The target was a bacterial TGS domain-containing protein.

Target sequence: MTGTGPRYSTGLGLGEGALPRFVRAAHHLLGLRTFFTTGEKESRAWTFRAGSSAPECAGRIHTDFQRGFIRAETIRWDVLLDEGSWVRARESGLVRSEGKDYRPEDGDVMEFLFNV

Starting nanobody binder, numbered sequentially along the chain: QVQLVESGGGLVQPGGSLRLSCVDSRSILEYYQTNWYRQAPGKERELVAALSRSGGTNYADSVKGRFTISRDNAKNTVYLQMRDLKPEDTAVYYCNLFDWARGEYGPWGQGTQVTVSS

Backbone model:
Amino acid sequence: MTGTGPRYSTGLGLGEGALPRFVRAAHHLLGLRTFFTTGEKESRAWTFRAGSSAPECAGRIHTDFQRGFIRAETIRWDVLLDEGSWVRARESGLVRSEGKDYRPEDGDVMEFLFNV
Amino acid sequence: QVQLVESGGGLVQPGGSLRLSCVDSRSILEYYQTNWYRQAPGKERELVAALSRSGGTNYADSVKGRFTISRDNAKNTVYLQMRDLKPEDTAVYYCNLFDWARGEYGPWGQGTQVTVSS
Repeated sequence: MTGTGPRYSTGLGLGEGALPRFVRAAHHLLGLRTFFTTGEKESRAWTFRAGSSAPECAGRIHTDFQRGFIRAETIRWDVLLDEGSWVRARESGLVRSEGKDYRPEDGDVMEFLFNV
Repeated sequence: QVQLVESGGGLVQPGGSLRLSCVDSRSILEYYQTNWYRQAPGKERELVAALSRSGGTNYADSVKGRFTISRDNAKNTVYLQMRDLKPEDTAVYYCNLFDWARGEYGPWGQGTQVTVSS
């Protein structure tokens, strides 16, 4: 199921409009949640079932990452936008390091460290 | 297109040190996790060190305490400082980027040969 989430064209600009709220409400009723990953020019949304572990969420990106999971660097989307970059967020102490028992929350932005 | 060039390899005696460099001509290293891999003859490529965008690190058990990964954004370079080298560290070393937004590895370079032998 790797690589199937929708893509957004603005770096960290995740939507706040009425349509995203409606889609979020429908997802929530179905037990679905969203985490994000970011790149140079785009961010990507990944759908997961509420209660999934961080390794399970990593596996949605690439099939090897569940088994190879070490830890997840995690921050809320709005906090990351306020900081403007991962480096600034880390320097401000706002990036959390989460282990394999962590259950990602709707709106988490994550980068996974892995050994594969 | 991401273009990574590895350098700094060579022949060294056991116990010696080398610093490998991974240079990115497009100044994009700060947007990606950068990984160092190695491949010995007849073996599969294995990850030896990873550096997250935020500066978090991870190392293979076989190199912990001896290898250090770091980044210099002003030079668009990621380093692998290798100390206390052993014959089993002999391999071609590669750096590679993982694009978290796309869920893909970047293209592999030619690598740099490290040979540890007396």

All structures and binding changes described here came from computational prediction, and none was measured.

## Candidate 1: Y32H

Y32H left predicted affinity essentially unchanged, and the starting design remained the running best. In the binder's CDR1, Tyr32 had packed against target Glu40, which the smaller histidine only grazed. A hydrogen bond appeared between binder Tyr37 and the backbone of target Val116, while binder Ala101 lost its packing against target Thr38. Close packing at position 32 seemed dispensable.

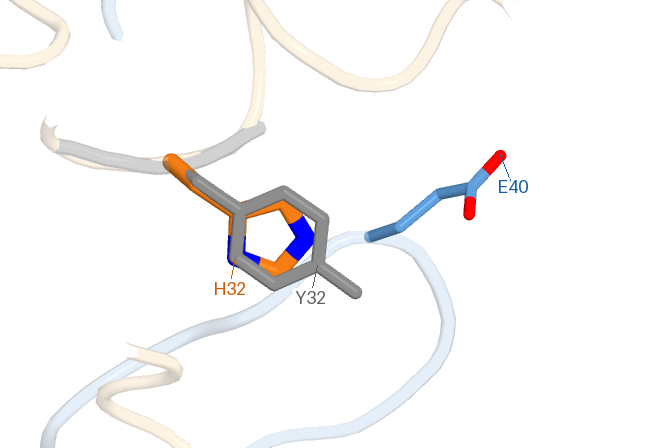
Y32H beside target Glu40, with the old side chain in gray, the new one in orange and target residues in blue. Dashes in these pictures mark polar contacts in a single prediction; the discussion ignores those that don't recur across predictions.

## Candidate 2: Q33K

With Q33K, computed binding went down sharply. Gln33 in CDR1 had lightly touched the target strand from Glu111 to Phe114. The lysine variant could not be placed reliably on the target, so contacts could not explain the loss, but a nearby glutamate was evidently not enough to make a positive charge favorable.

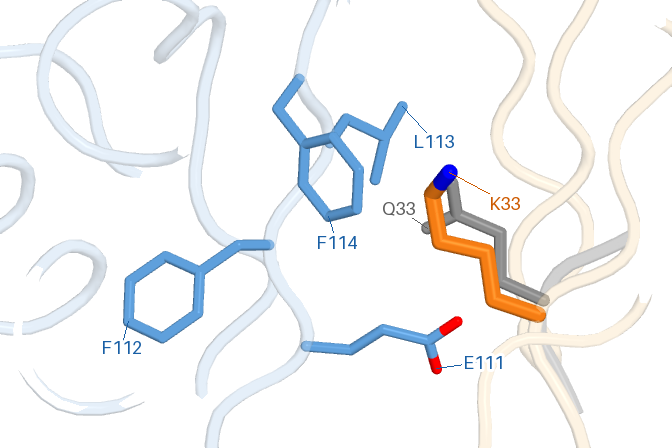
Q33K with target Glu111, Phe112, Leu113 and Phe114.

## Candidate 3: G55T+G56K+N58Y

G55T+G56K+N58Y came out far behind in the prediction. In CDR2, Gly55 had skimmed target Arg90, Gly56 had lain near target Arg71, Glu73 and Leu113, and Asn58 had packed against target Ile70. No dependable complex emerged. Replacing two glycines may have strained or crowded the loop, although the three effects could not be separated.

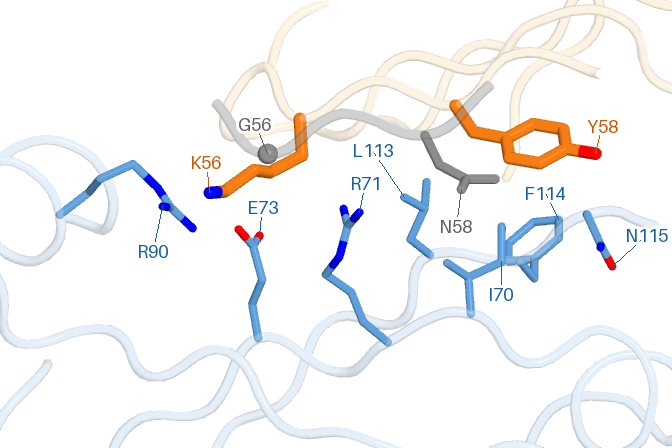
G56K and N58Y with target residues including Ile70, Arg71, Glu73 and Leu113.

## Candidate 4: S52K

S52K was predicted to impair binding severely. Ser52 in CDR2 had formed a hydrogen bond with target Glu73. Lysine could in principle pair with that carboxylate, but the binding mode became uncertain, perhaps because the long side chain did not fit where a short hydroxyl had.

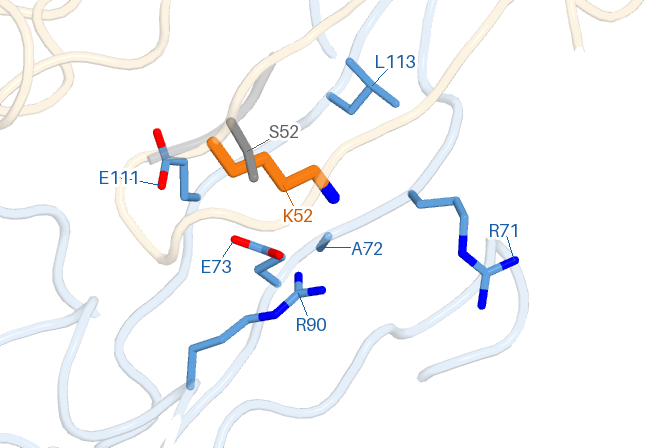
S52K with target residues including Arg71, Glu73, Glu111 and Leu113.

## Candidate 5: A101V

A101V increased predicted affinity and became the running best. Ala101 in CDR3 had packed against target Thr38, Glu42 and Ser43. Valine kept these contacts and added packing against target Arg44, and the backbone hydrogen bond to Arg44 shifted from binder Arg102 to Val101. The two extra methyl groups probably filled the space beside the target strands more completely.

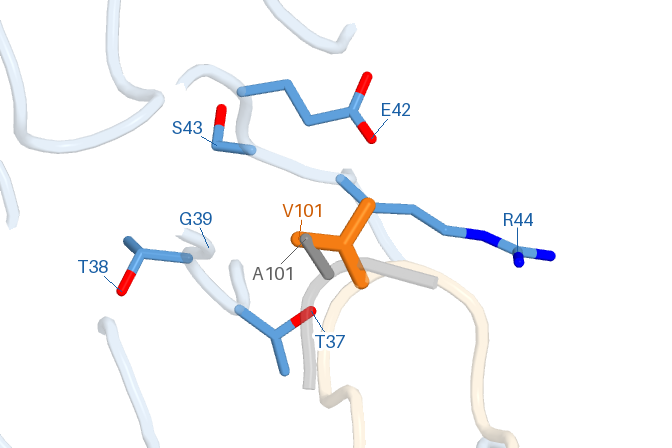
A101V with target residues including Thr38, Glu42, Ser43 and Arg44.

## Candidate 6: S54Q

Computed binding went down with S54Q. Ser54 in CDR2 had hydrogen-bonded to target Glu73 and Arg90, and had also held Arg90 through packing and a backbone hydrogen bond. Glutamine bonded to target Arg90 and Glu111 and packed against Trp86, but merely rested against Glu73. The new contacts apparently did not make up for the serine's close polar fit.

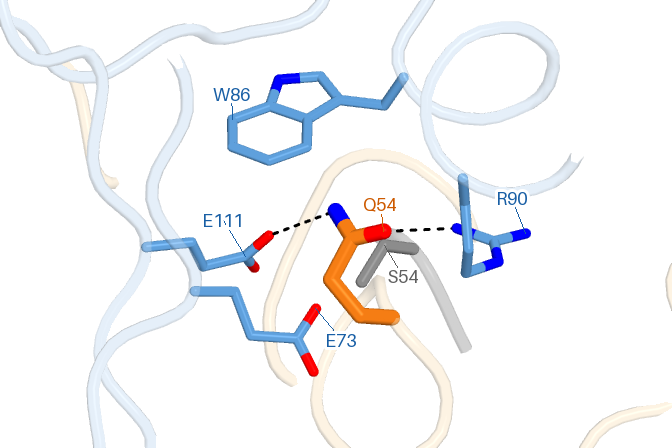
S54Q with target Glu73, Trp86, Arg90 and Glu111.

## Candidate 7: S54G+V101L+Y105P

For S54G+V101L+Y105P, predicted affinity decreased steeply. The mutations removed the hydroxyl of binder Ser54, enlarged the closely packed Val101, and put proline in place of CDR3 Tyr105, which had lain against target His62. The complex was too uncertain to interpret, and any of the three could have been responsible.

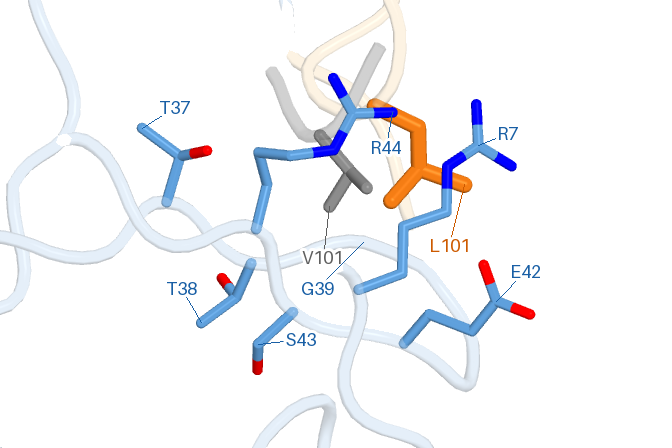
V101L with target residues including Thr38, Glu42, Ser43 and Arg44.

## Candidate 8: Q33E

Q33E fell far behind the running best in the prediction. Glutamate, like lysine before it, gave no reliable arrangement on the target. Repulsion from target Glu111 was possible, but the losses with both charges suggested more broadly that this position beside target Phe112, Leu113 and Phe114 suited a neutral side chain.

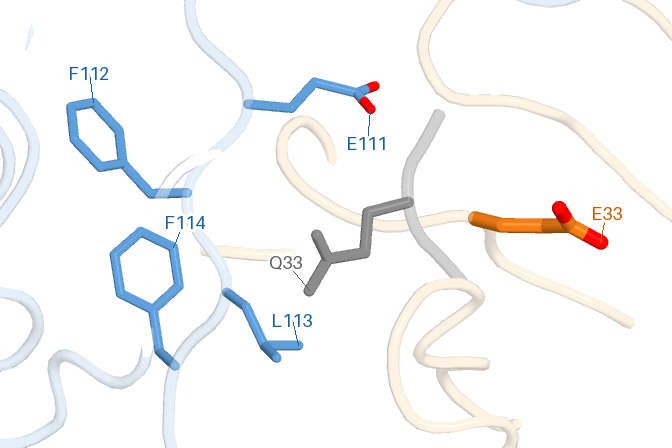
Q33E with target Glu111, Phe112, Leu113 and Phe114.

## Candidate 9: S52D

S52D caused a large drop in computed binding. Aspartate replaced the serine's hydrogen bond to target Glu73 with a negative charge close to that carboxylate. Backbone hydrogen bonds from binder Ser54 to target Arg90 and from binder Thr57 to target Arg71 also disappeared, suggesting that repulsion had loosened the neighboring part of CDR2.

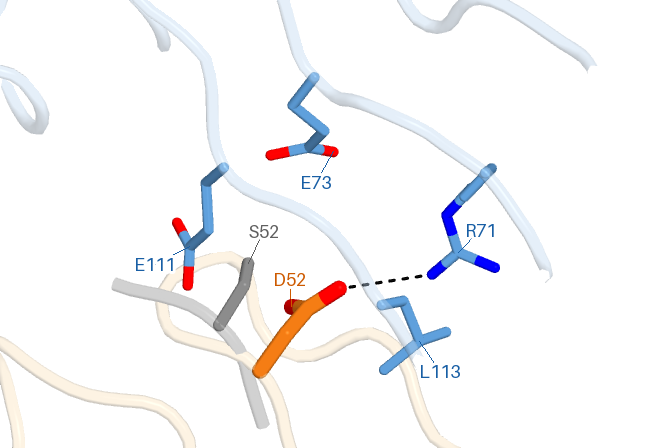
S52D with target Arg71, Glu73, Glu111 and Leu113.

## Candidate 10: I28A+S52Q+R102T

I28A+S52Q+R102T was predicted to impair binding. Binder positions 28 in CDR1 and 102 in CDR3 made only marginal contact before and after. Gln52 packed against target Glu73 and Leu113 but lacked the serine's hydrogen bond, a plausible though not isolated cause. New contacts from binder Asn58 and Tyr105 did not compensate.

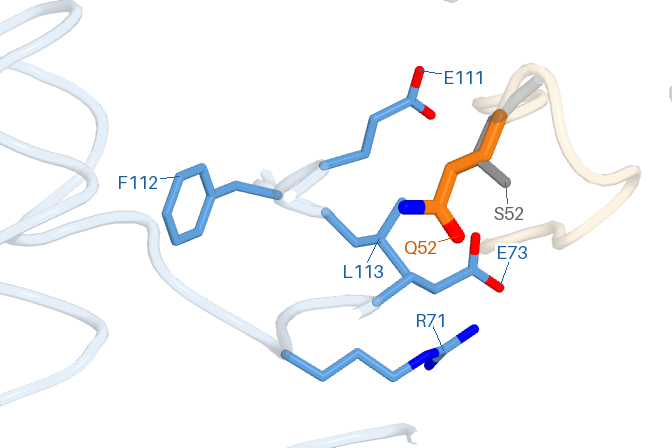
S52Q with target residues including Glu73, Glu111 and Leu113.

## Candidate 11: Y105F

Y105F came out ahead in the prediction and joined A101V in the running best. Tyr105 had packed against target His62, whereas phenylalanine also reached target Phe65 and Phe114. Binder Tyr37 gained packing against target Val116, and binder Ser54 lost its backbone hydrogen bond to target Arg90. Removing the hydroxyl probably let the ring settle into this largely hydrophobic aromatic patch.

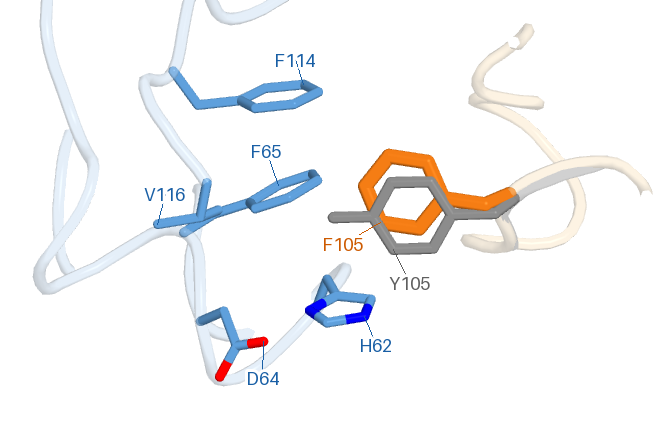
Y105F with target residues including His62, Phe65 and Phe114.

## Candidate 12: N35F+R53S+S54K

With N35F+R53S+S54K, predicted affinity decreased markedly. Phe35 in CDR1 packed against target Phe114, which asparagine had only brushed. In CDR2, Ser53 bonded to target Glu111 but gave up the arginine's salt bridge to it, its hydrogen bonds to Thr38 and its packing against Trp86. Lys54 formed its own salt bridge with Glu111 but lost the hydrogen bond to target Glu73. The CDR2 losses may have outweighed the gains, though no single mutation could be blamed.

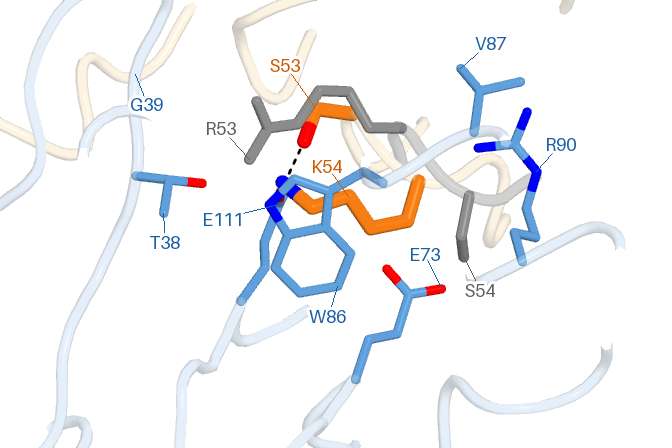
R53S and S54K with target residues including Thr38, Glu73, Trp86, Arg90 and Glu111.

## Candidate 13: S54Y

S54Y was predicted to weaken binding greatly. Tyrosine packed against target Glu73, Trp86, Arg90 and Glu111 and hydrogen-bonded to Glu111, but the serine's bonds to Glu73 and Arg90 were gone. As with glutamine and lysine, reaching Glu111 appeared to be a poor exchange for the bond to Glu73.

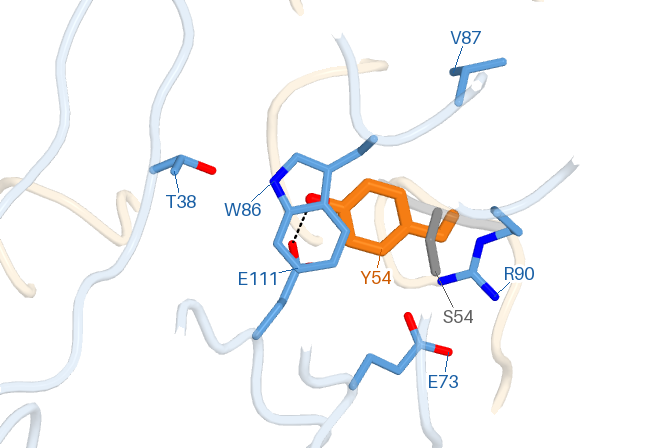
S54Y with target residues including Glu73, Trp86, Arg90 and Glu111.

## Candidate 14: G55A

G55A lowered computed binding. Alanine, like glycine, made only glancing contact with target Arg90, while neighboring binder Ser54 traded its side-chain hydrogen bond to Arg90 for a backbone one. The methyl group may have shifted the loop, but the contacts offered little further explanation.

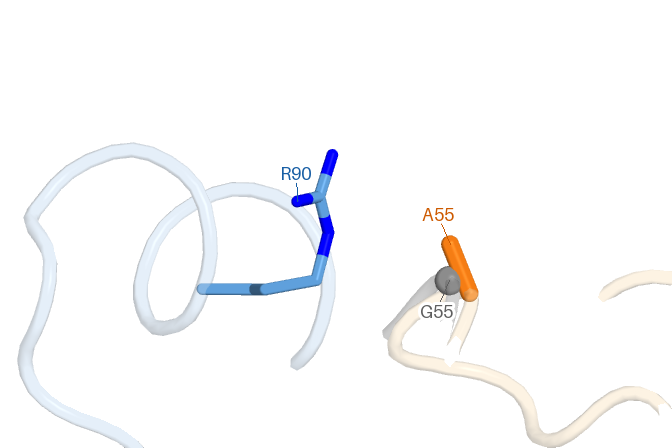
G55A beside target Arg90.

## Candidate 15: S52V

The prediction placed S52V behind the running best. Valine packed against target Glu111 and Leu113 but could not hydrogen-bond to Glu73. Binder Ser54 also lost its bond and packing with target Arg90, while gaining a backbone bond to Glu111. Added hydrophobic contact seemed unable to replace the hydroxyl at position 52.

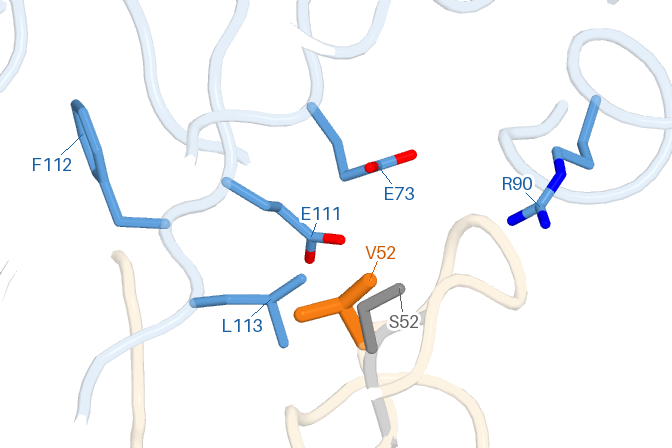
S52V with target residues including Glu73, Arg90, Glu111 and Leu113.

## Candidate 16: I28T+G55A+W100H

I28T+G55A+W100H was predicted to improve binding and became the running best. Thr28 and Ala55 remained peripheral, near target Glu40 and Arg90, respectively. In CDR3, His100 kept the tryptophan's backbone hydrogen bond to target Thr37 and its packing against Thr37, Glu111 and Phe112. It gave up packing against target Ile61, Phe65 and Phe114 but gained a hydrogen bond to the Phe112 backbone. Binder Gln33 now bonded to that backbone and to Glu111, and packed against target Leu113.

The smaller polar ring may have allowed a closer fit to this strand, but W100H was never tested alone. Because G55A by itself had been unfavorable, the gain presumably arose from the other mutations or from the combination.

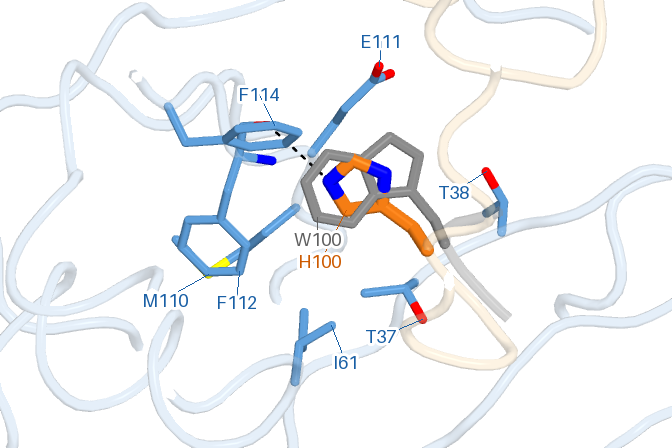
W100H with target residues including Thr37, Ile61, Glu111, Phe112 and Phe114.

## Final design and target preferences

Candidate 16 was the best overall. It carried I28T+G55A+W100H+A101V+Y105F, had a confidently modelled interface and came out far ahead of the starting design in predicted binding.

Final sequence: QVQLVESGGGLVQPGGSLRLSCVDSRSTLEYYQTNWYRQAPGKERELVAALSRSAGTNYADSVKGRFTISRDNAKNTVYLQMRDLKPEDTAVYYCNLFDHVRGEFGPWGQGTQVTVSS

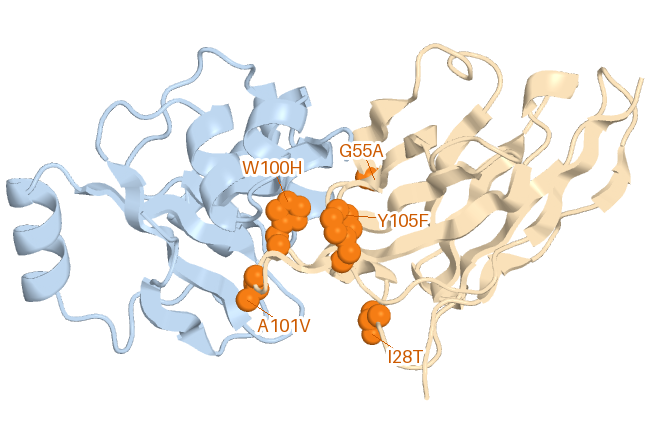
The final complex, with the target in pale blue, the binder in pale orange and side chains that differ from the start as orange spheres.

The predictions favored small hydroxyl side chains at binder positions 52 and 54, where serines bonded to target Glu73 and Ser54 also engaged Arg90. Binder Arg53 bridged target Thr38, Trp86 and Glu111, although its contribution was not tested separately. Along the target strand from Glu111 to Phe114, the best design used neutral hydrogen-bonding residues, Gln33 and His100. Hydrophobic side chains suited the rest of the CDR3 contact, with compact Val101 against target Thr38 and Glu42 to Arg44, and Phe98 and Phe105 against the patch formed by target Ile61, His62, Phe65 and Phe114.

The predictions disfavored either charge at binder position 33, larger or charged side chains at 52 and 54, and replacement of Gly55 on its own. In CDR2 especially, they favored preserving short, well-placed hydrogen bonds over adding bulk to reach more of the target.